# Minibinder mutations against a Porticoccaceae PEP-CTERM protein

The target is a PEP-CTERM protein-sorting domain-containing protein from Porticoccaceae.

Target sequence: MKTNNFVKQLAIGLGLSAAMVGSASAATMITSFDYTQEFEWVEPINPDGVVKEGATSGVSDVDGFTKLSWGTPSSSLTSNPLQLPSSLVINPTDGDSSTPSNVLTSGSGADALFVSTDVNATTFALGPVVTHNNFVITGDSVKLQDTAAQDYVVLTPAGGGTDQIQEVTFGVEFTETTNNPDNEDACPAGVPFNGLGCGDIFALTSDLLNLATAQLFNGTTLAFLIDSFSVDGFTYDVYVAALGLGPLSEGACDAAGAGDNCIGFTTAEGESSSFQLEFAILATENIPEPATLGLLAASLLLMGLVRRRKVNGSLSA

Starting minibinder: SIEEAKDELARLRAEHGLTLPEVLQAVPDVQREAEEQGEPPKQPQGNMQERELELMARAARYLAARR

All structures and the effects judged from them are computed predictions, with nothing measured in a lab.

## 1. Design p.Gln43Glu

With p.Gln43Glu, the binder's predicted association with the target seems to hold. In the binder's loop, Gln43 hydrogen-bonds to target Ala189, Gly190 and Ser249 and rests against Leu248. The similarly shaped glutamate keeps the Ser249 bonds and Leu248 contact and still touches Gly190, which may be enough. The starting design remains the reference.

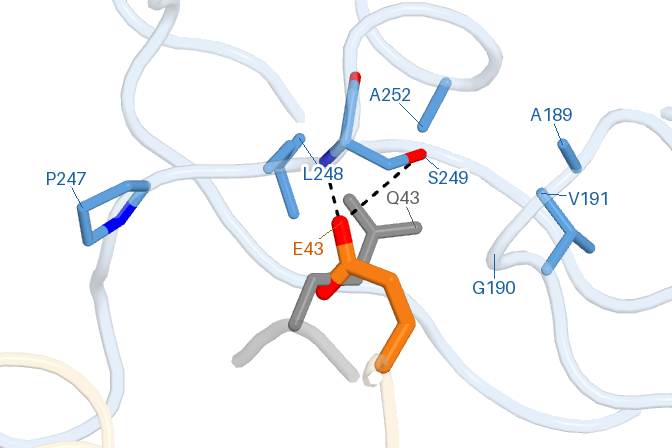
The p.Gln43Glu site, with the old side chain gray, the new one orange, and target residues including Gly190, Leu248 and Ser249 blue. Dashes in these pictures mark polar contacts in a single prediction; the text counts only contacts that most of the models share.

## 2. Design p.Lys6Leu, p.Val27Ile, p.Glu35Lys

Modeling suggests that, with p.Lys6Leu, p.Val27Ile and p.Glu35Lys, the binder loses much of its affinity. In the reference, Lys6 in helix 1 lies against target Gly219 and Thr220. In helix 2, Val27 meets target Pro247, and Glu35 grazes target Ala189 and Ser249. The variant cannot be placed reliably, so its contacts are unknown, and no single mutation can be blamed.

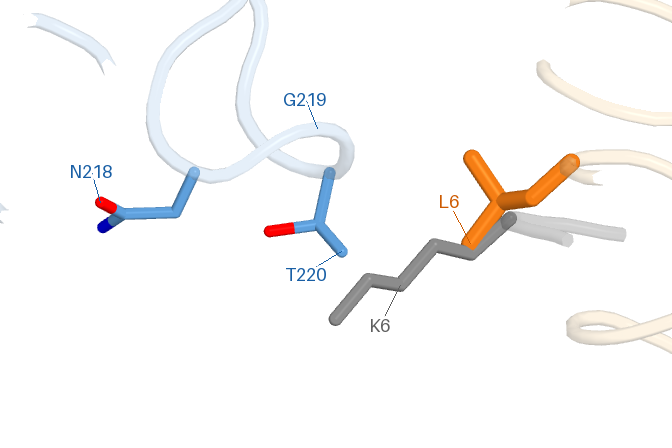
The p.Lys6Leu site with target Asn218, Gly219 and Thr220.

## 3. Design p.Lys6Tyr

The p.Lys6Tyr variant shows far poorer predicted binding. Its position on the target is too uncertain to assign contacts. A bulky ring may fit badly where the slender, flexible lysine lies along target Gly219 and Thr220, or the lost charge may matter.

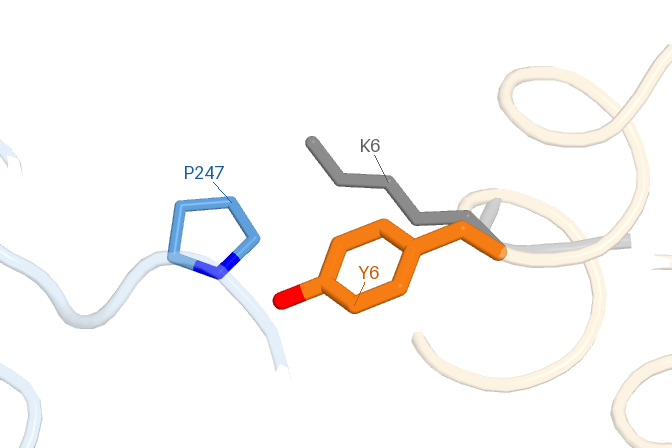
The p.Lys6Tyr site with target Pro247, the old binder overlaid on the new pose.

## 4. Design p.Glu52Thr

The p.Glu52Thr variant's modeled engagement with the target likely intensifies. Glu52, in binder helix 3, only skims target Gly244 to Gly246. Threonine settles against target Pro247, and binder Met56 gains contact with target Leu216. A short, neutral side chain with a methyl group plausibly suits this nonpolar surface better than a carboxylate. This design becomes the reference.

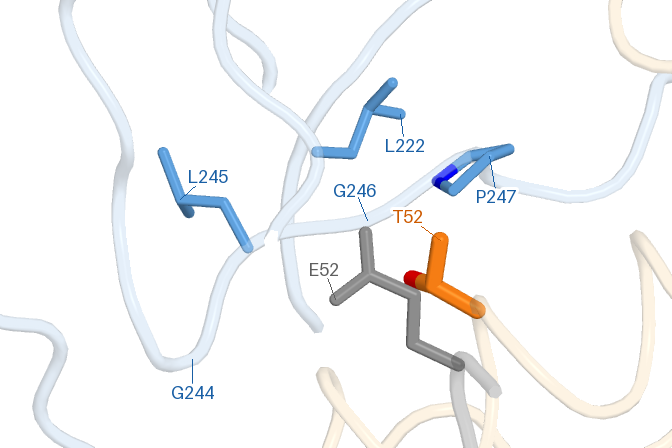
The p.Glu52Thr site with target Leu222 and Gly244 through Pro247.

## 5. Design p.Lys6Gln, p.Leu24Val, p.Lys42Leu

With p.Lys6Gln, p.Leu24Val and p.Lys42Leu, the binder is predicted to rank far below the reference. Gln6 keeps lysine's contacts and adds a hydrogen bond to the backbone of target Asn218, while loop position 42 has no stable contact before or after. In helix 2, Val24 keeps target Leu211 but trades Leu222 for Pro247, which binder Thr52 no longer touches. The shorter valine may underfill this hydrophobic patch, though its effect is not isolated.

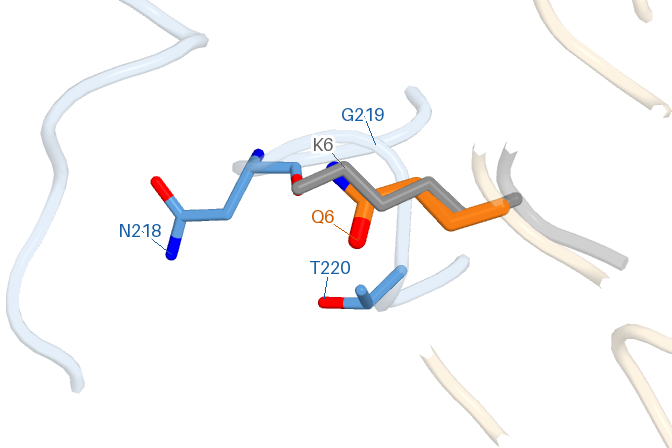
The p.Lys6Gln site with target Asn218, Gly219 and Thr220.

## 6. Design p.Gln43Lys, p.Met48Gln, p.Gln49Arg

When it comes to p.Gln43Lys, p.Met48Gln and p.Gln49Arg, predicted binding gets worse. Gln43 touches target Pro192 in the current reference, whereas lysine finds no lasting partner. In helix 3, Gln48 keeps target Gly244 but loses Gly246, and Arg49 keeps target Thr221 and Leu243 but loses the hydrogen bond to Thr220's backbone. Any of these losses could contribute.

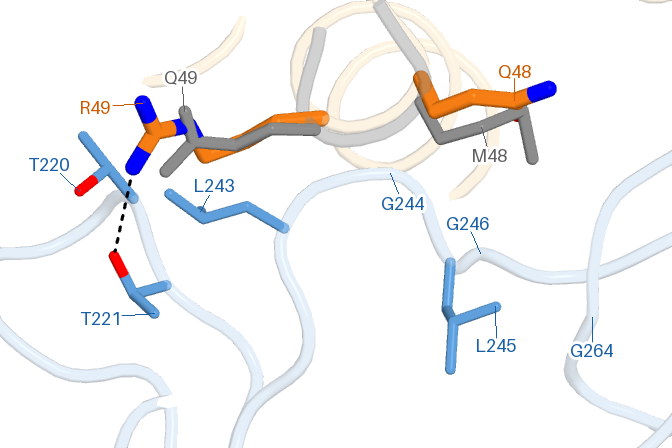
The p.Gln49Arg and p.Met48Gln sites with target Thr220, Thr221, Leu243, Gly244 and Gly246.

## 7. Design p.Gln43Arg

With p.Gln43Arg, the modeled association seems to deteriorate. Arginine gives up glutamine's contact with target Pro192, and binder Pro41 parts from target Gly190. Since glutamate is tolerated here and lysine also loses contact, long, positive side chains probably suit this loop position poorly.

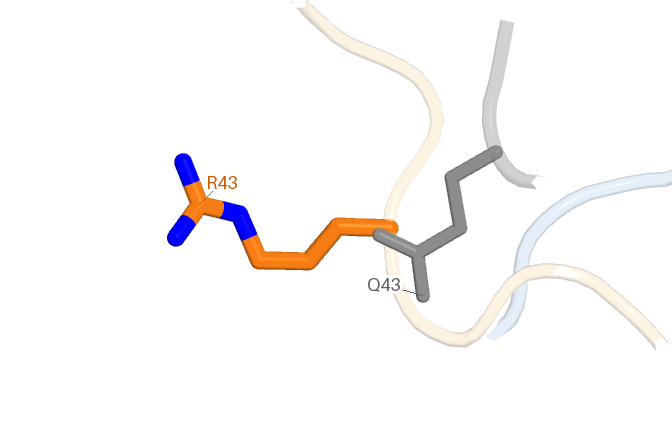
The p.Gln43Arg site, the old binder overlaid on the new pose, with no target residue near enough to draw.

## 8. Design p.Leu55Pro

Modeling suggests that, upon p.Leu55Pro, the binder loses affinity. Leu55 only brushes target Pro247, and proline makes no stable contact. Nearby, binder Met48 gains target Leu243, but Gln49 loses its hydrogen bonds to target Thr220 and Thr221, and Thr52 leaves target Pro247. Proline lacks the amide hydrogen that a helix relies on, so it probably distorts helix 3.

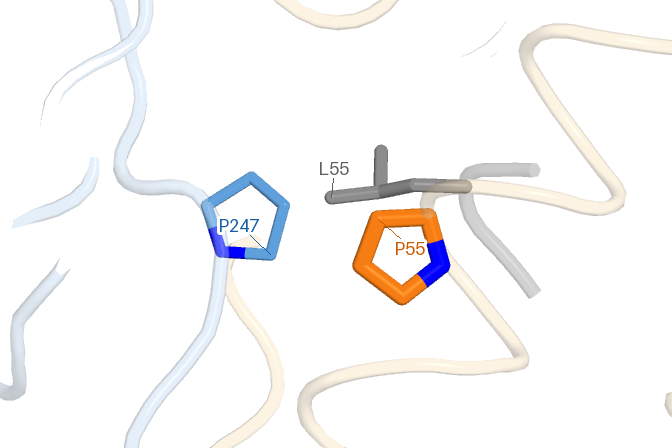
The p.Leu55Pro site with target Pro247.

## 9. Design p.Pro28Phe

The p.Pro28Phe variant's engagement with the target is predicted to intensify greatly. Pro28, in binder helix 2, hardly reaches target Asn261, while phenylalanine lies against Leu211, Pro247 and Asn261. Binder Glu35 also gains hydrogen bonds to the target backbone at Glu250 and Gly251, although binder Pro41 and Gln49 each lose a contact. The ring likely fills a largely hydrophobic gap, and removing proline may also steady the helix. This design becomes the reference.

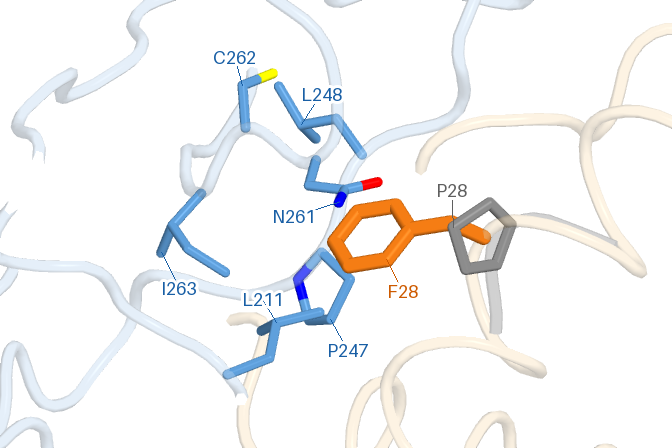
The p.Pro28Phe site with target Leu211, Pro247, Asn261 and Cys262.

## 10. Design p.Leu20Met

With p.Leu20Met, the binder is expected to rank alongside the reference. In helix 2, methionine covers target Ala214, Gln215 and Leu216 just as leucine does, and binder Leu9 replaces Met56 against Leu216. The two hydrophobic side chains are of similar size and appear interchangeable here. The reference keeps leucine.

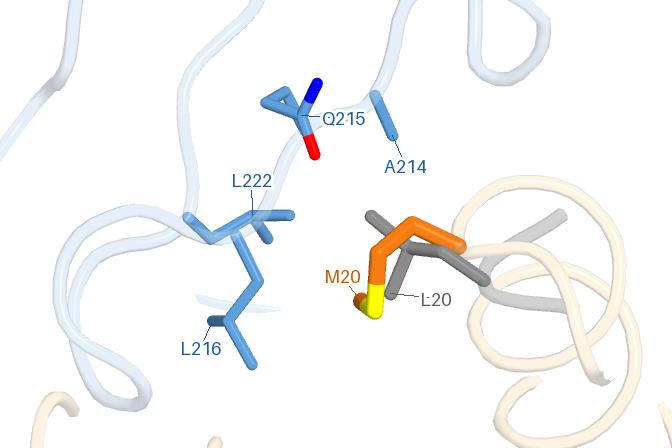
The p.Leu20Met site with target Ala214, Gln215, Leu216 and Leu222.

## 11. Design p.Gly46Leu

The p.Gly46Leu variant shows poorer computed binding. Gly46, in the binder's loop, forms a main-chain hydrogen bond with target Thr266 that leucine does not keep. Binder Gln43 also loses target Gly190, and binder Gln31 loses target Ser249. Having no side chain, glycine probably permits a close approach or a backbone shape that leucine cannot match.

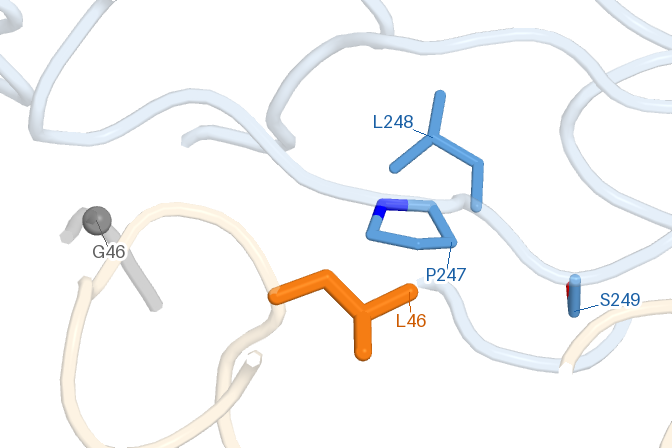
The p.Gly46Leu site with target Pro247, Leu248 and Ser249, the old binder overlaid on the new pose.

## 12. Design p.Met48Pro

As for p.Met48Pro, predicted binding gets worse. Met48, early in helix 3, shares a main-chain hydrogen bond with target Gly244 and nestles against Leu245, Gly246 and Phe265. Proline merely touches Gly244, and binder Gln43 and Pro44 lose hydrogen bonds too. The likely reason is that proline has neither a backbone donor nor methionine's reach.

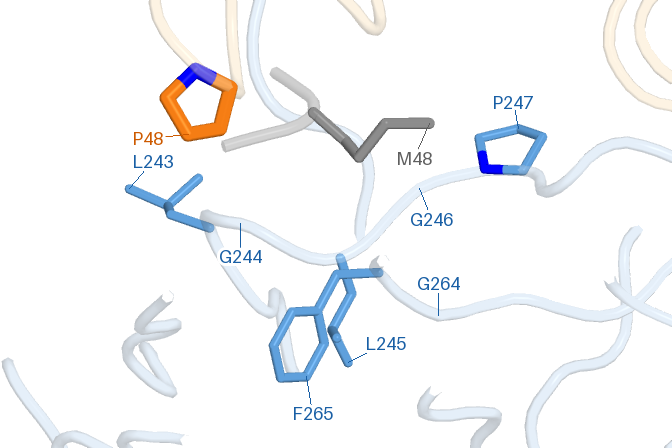
The p.Met48Pro site with target Gly244, Leu245, Gly246 and Phe265.

## 13. Design p.Pro41Ile, p.Gln45Tyr, p.Arg51Phe

With p.Pro41Ile, p.Gln45Tyr and p.Arg51Phe, the predicted association seems to improve. In the loop, Tyr45 keeps glutamine's packing against target Pro192, Thr267 and Ala268 and adds Asn194. It exchanges hydrogen bonds to target Ala268 and Ser273 for ones to the backbone of Pro192, Phe193 and Asn194.

Ile41 loses proline's contact with target Ser249 and only grazes Gly190, while Phe51 in helix 3 just reaches target Pro247, where arginine has no stable contact. Tyrosine's ring and hydroxyl offer the most visible explanation, but the three effects cannot be separated. All three mutations enter the reference.

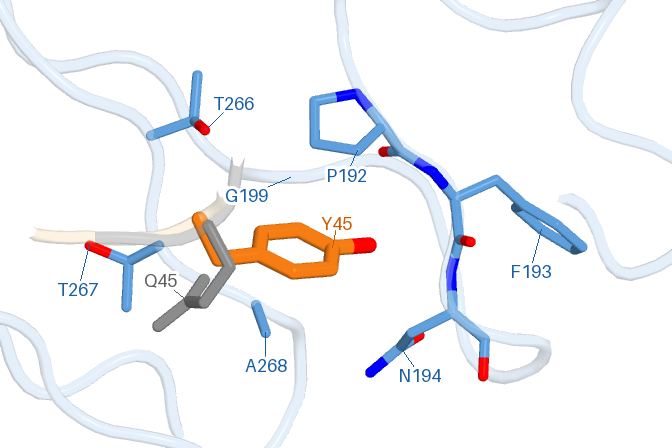
The p.Gln45Tyr site with target Pro192, Phe193, Asn194, Thr267 and Ala268.

## 14. Design p.Leu20Pro, p.Asn47Tyr, p.Leu53Met

Modeling suggests that, with p.Leu20Pro, p.Asn47Tyr and p.Leu53Met, the binder retains its affinity. Pro20 keeps target Gln215 and Leu216 but loses Ala214. In the loop, Tyr47 rests on target Leu243 and Gly244, where asparagine makes only glancing contact, and Met53 in helix 3 meets target Thr220 as leucine does. Gains and losses may cancel, and the reference is unchanged.

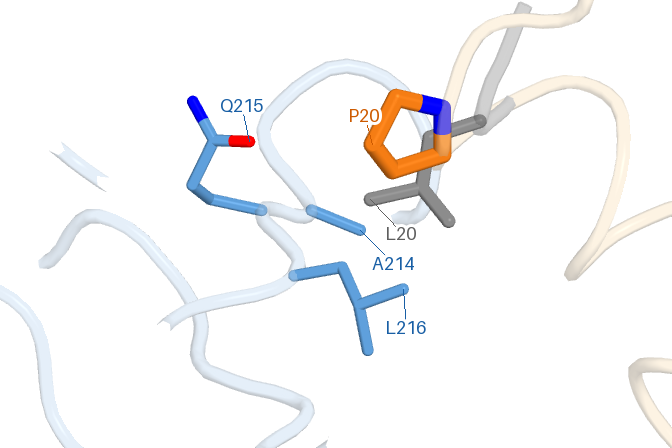
The p.Leu20Pro site with target Ala214, Gln215 and Leu216.

## 15. Design p.Lys6His, p.Pro21Trp, p.Phe28Asn

The variant with p.Lys6His, p.Pro21Trp and p.Phe28Asn shows poorer predicted binding. His6 still meets target Gly219 and Thr220, and Trp21 in helix 2 still meets target Leu211 and Ala212. Asn28 hydrogen-bonds to target Asn261 but gives up the ring's packing against Leu211, Pro247, Asn261 and Cys262, and binder Val27 also leaves Pro247. Lost hydrophobic packing is a plausible cause, though the other mutations may contribute.

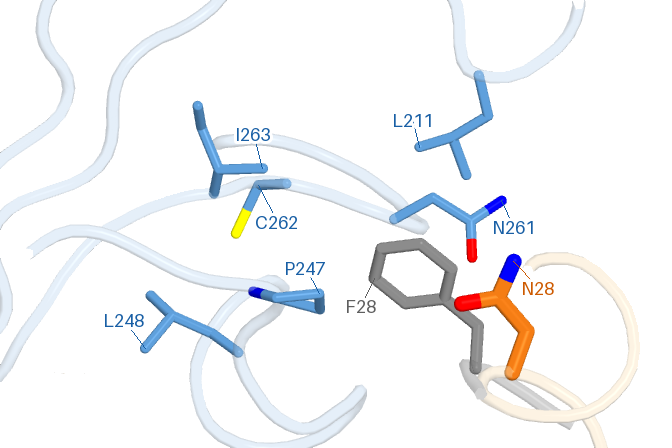
The p.Phe28Asn site with target Leu211, Pro247, Asn261 and Cys262.

## Overall design and target preferences

Design 13 is the best overall and is predicted to bind far better than the start. It carries p.Pro28Phe, p.Pro41Ile, p.Gln45Tyr, p.Arg51Phe and p.Glu52Thr.

Final sequence: SIEEAKDELARLRAEHGLTLPEVLQAVFDVQREAEEQGEPIKQPYGNMQEFTLELMARAARYLAARR

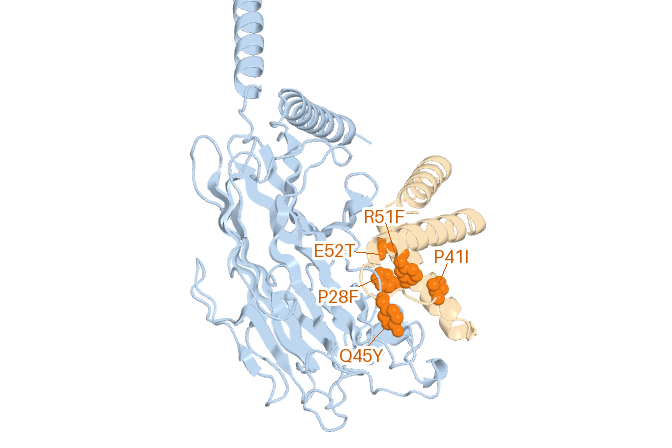
The whole final complex, with the target pale blue, the binder pale orange and side chains that differ from the start as orange spheres.

The predictions favor nonpolar cover over target Leu211, Leu216, Leu222 and Pro247. On the binder, this means a large hydrophobic ring at position 28 and a small, neutral side chain such as threonine at 52, supported by Leu24, Val27 and either leucine or methionine at 20.

They also favor a loop held close to the target's backbone. Binder Gly46 pairs with target Thr266, and the nearby Met48 pairs with target Gly244 while reaching Phe265. Glutamine or glutamate suits position 43, beside target Gly190 and Ser249. Tyr45 against target Pro192 to Asn194 is favored in combination with Ile41 and Phe51.

The predictions argue against proline at binder positions 28, 48 or 55, a bulky residue at 46 and a long, positive side chain at 43. Lys6 is best kept, since every design that replaces it fares worse, although only tyrosine is tested there alone.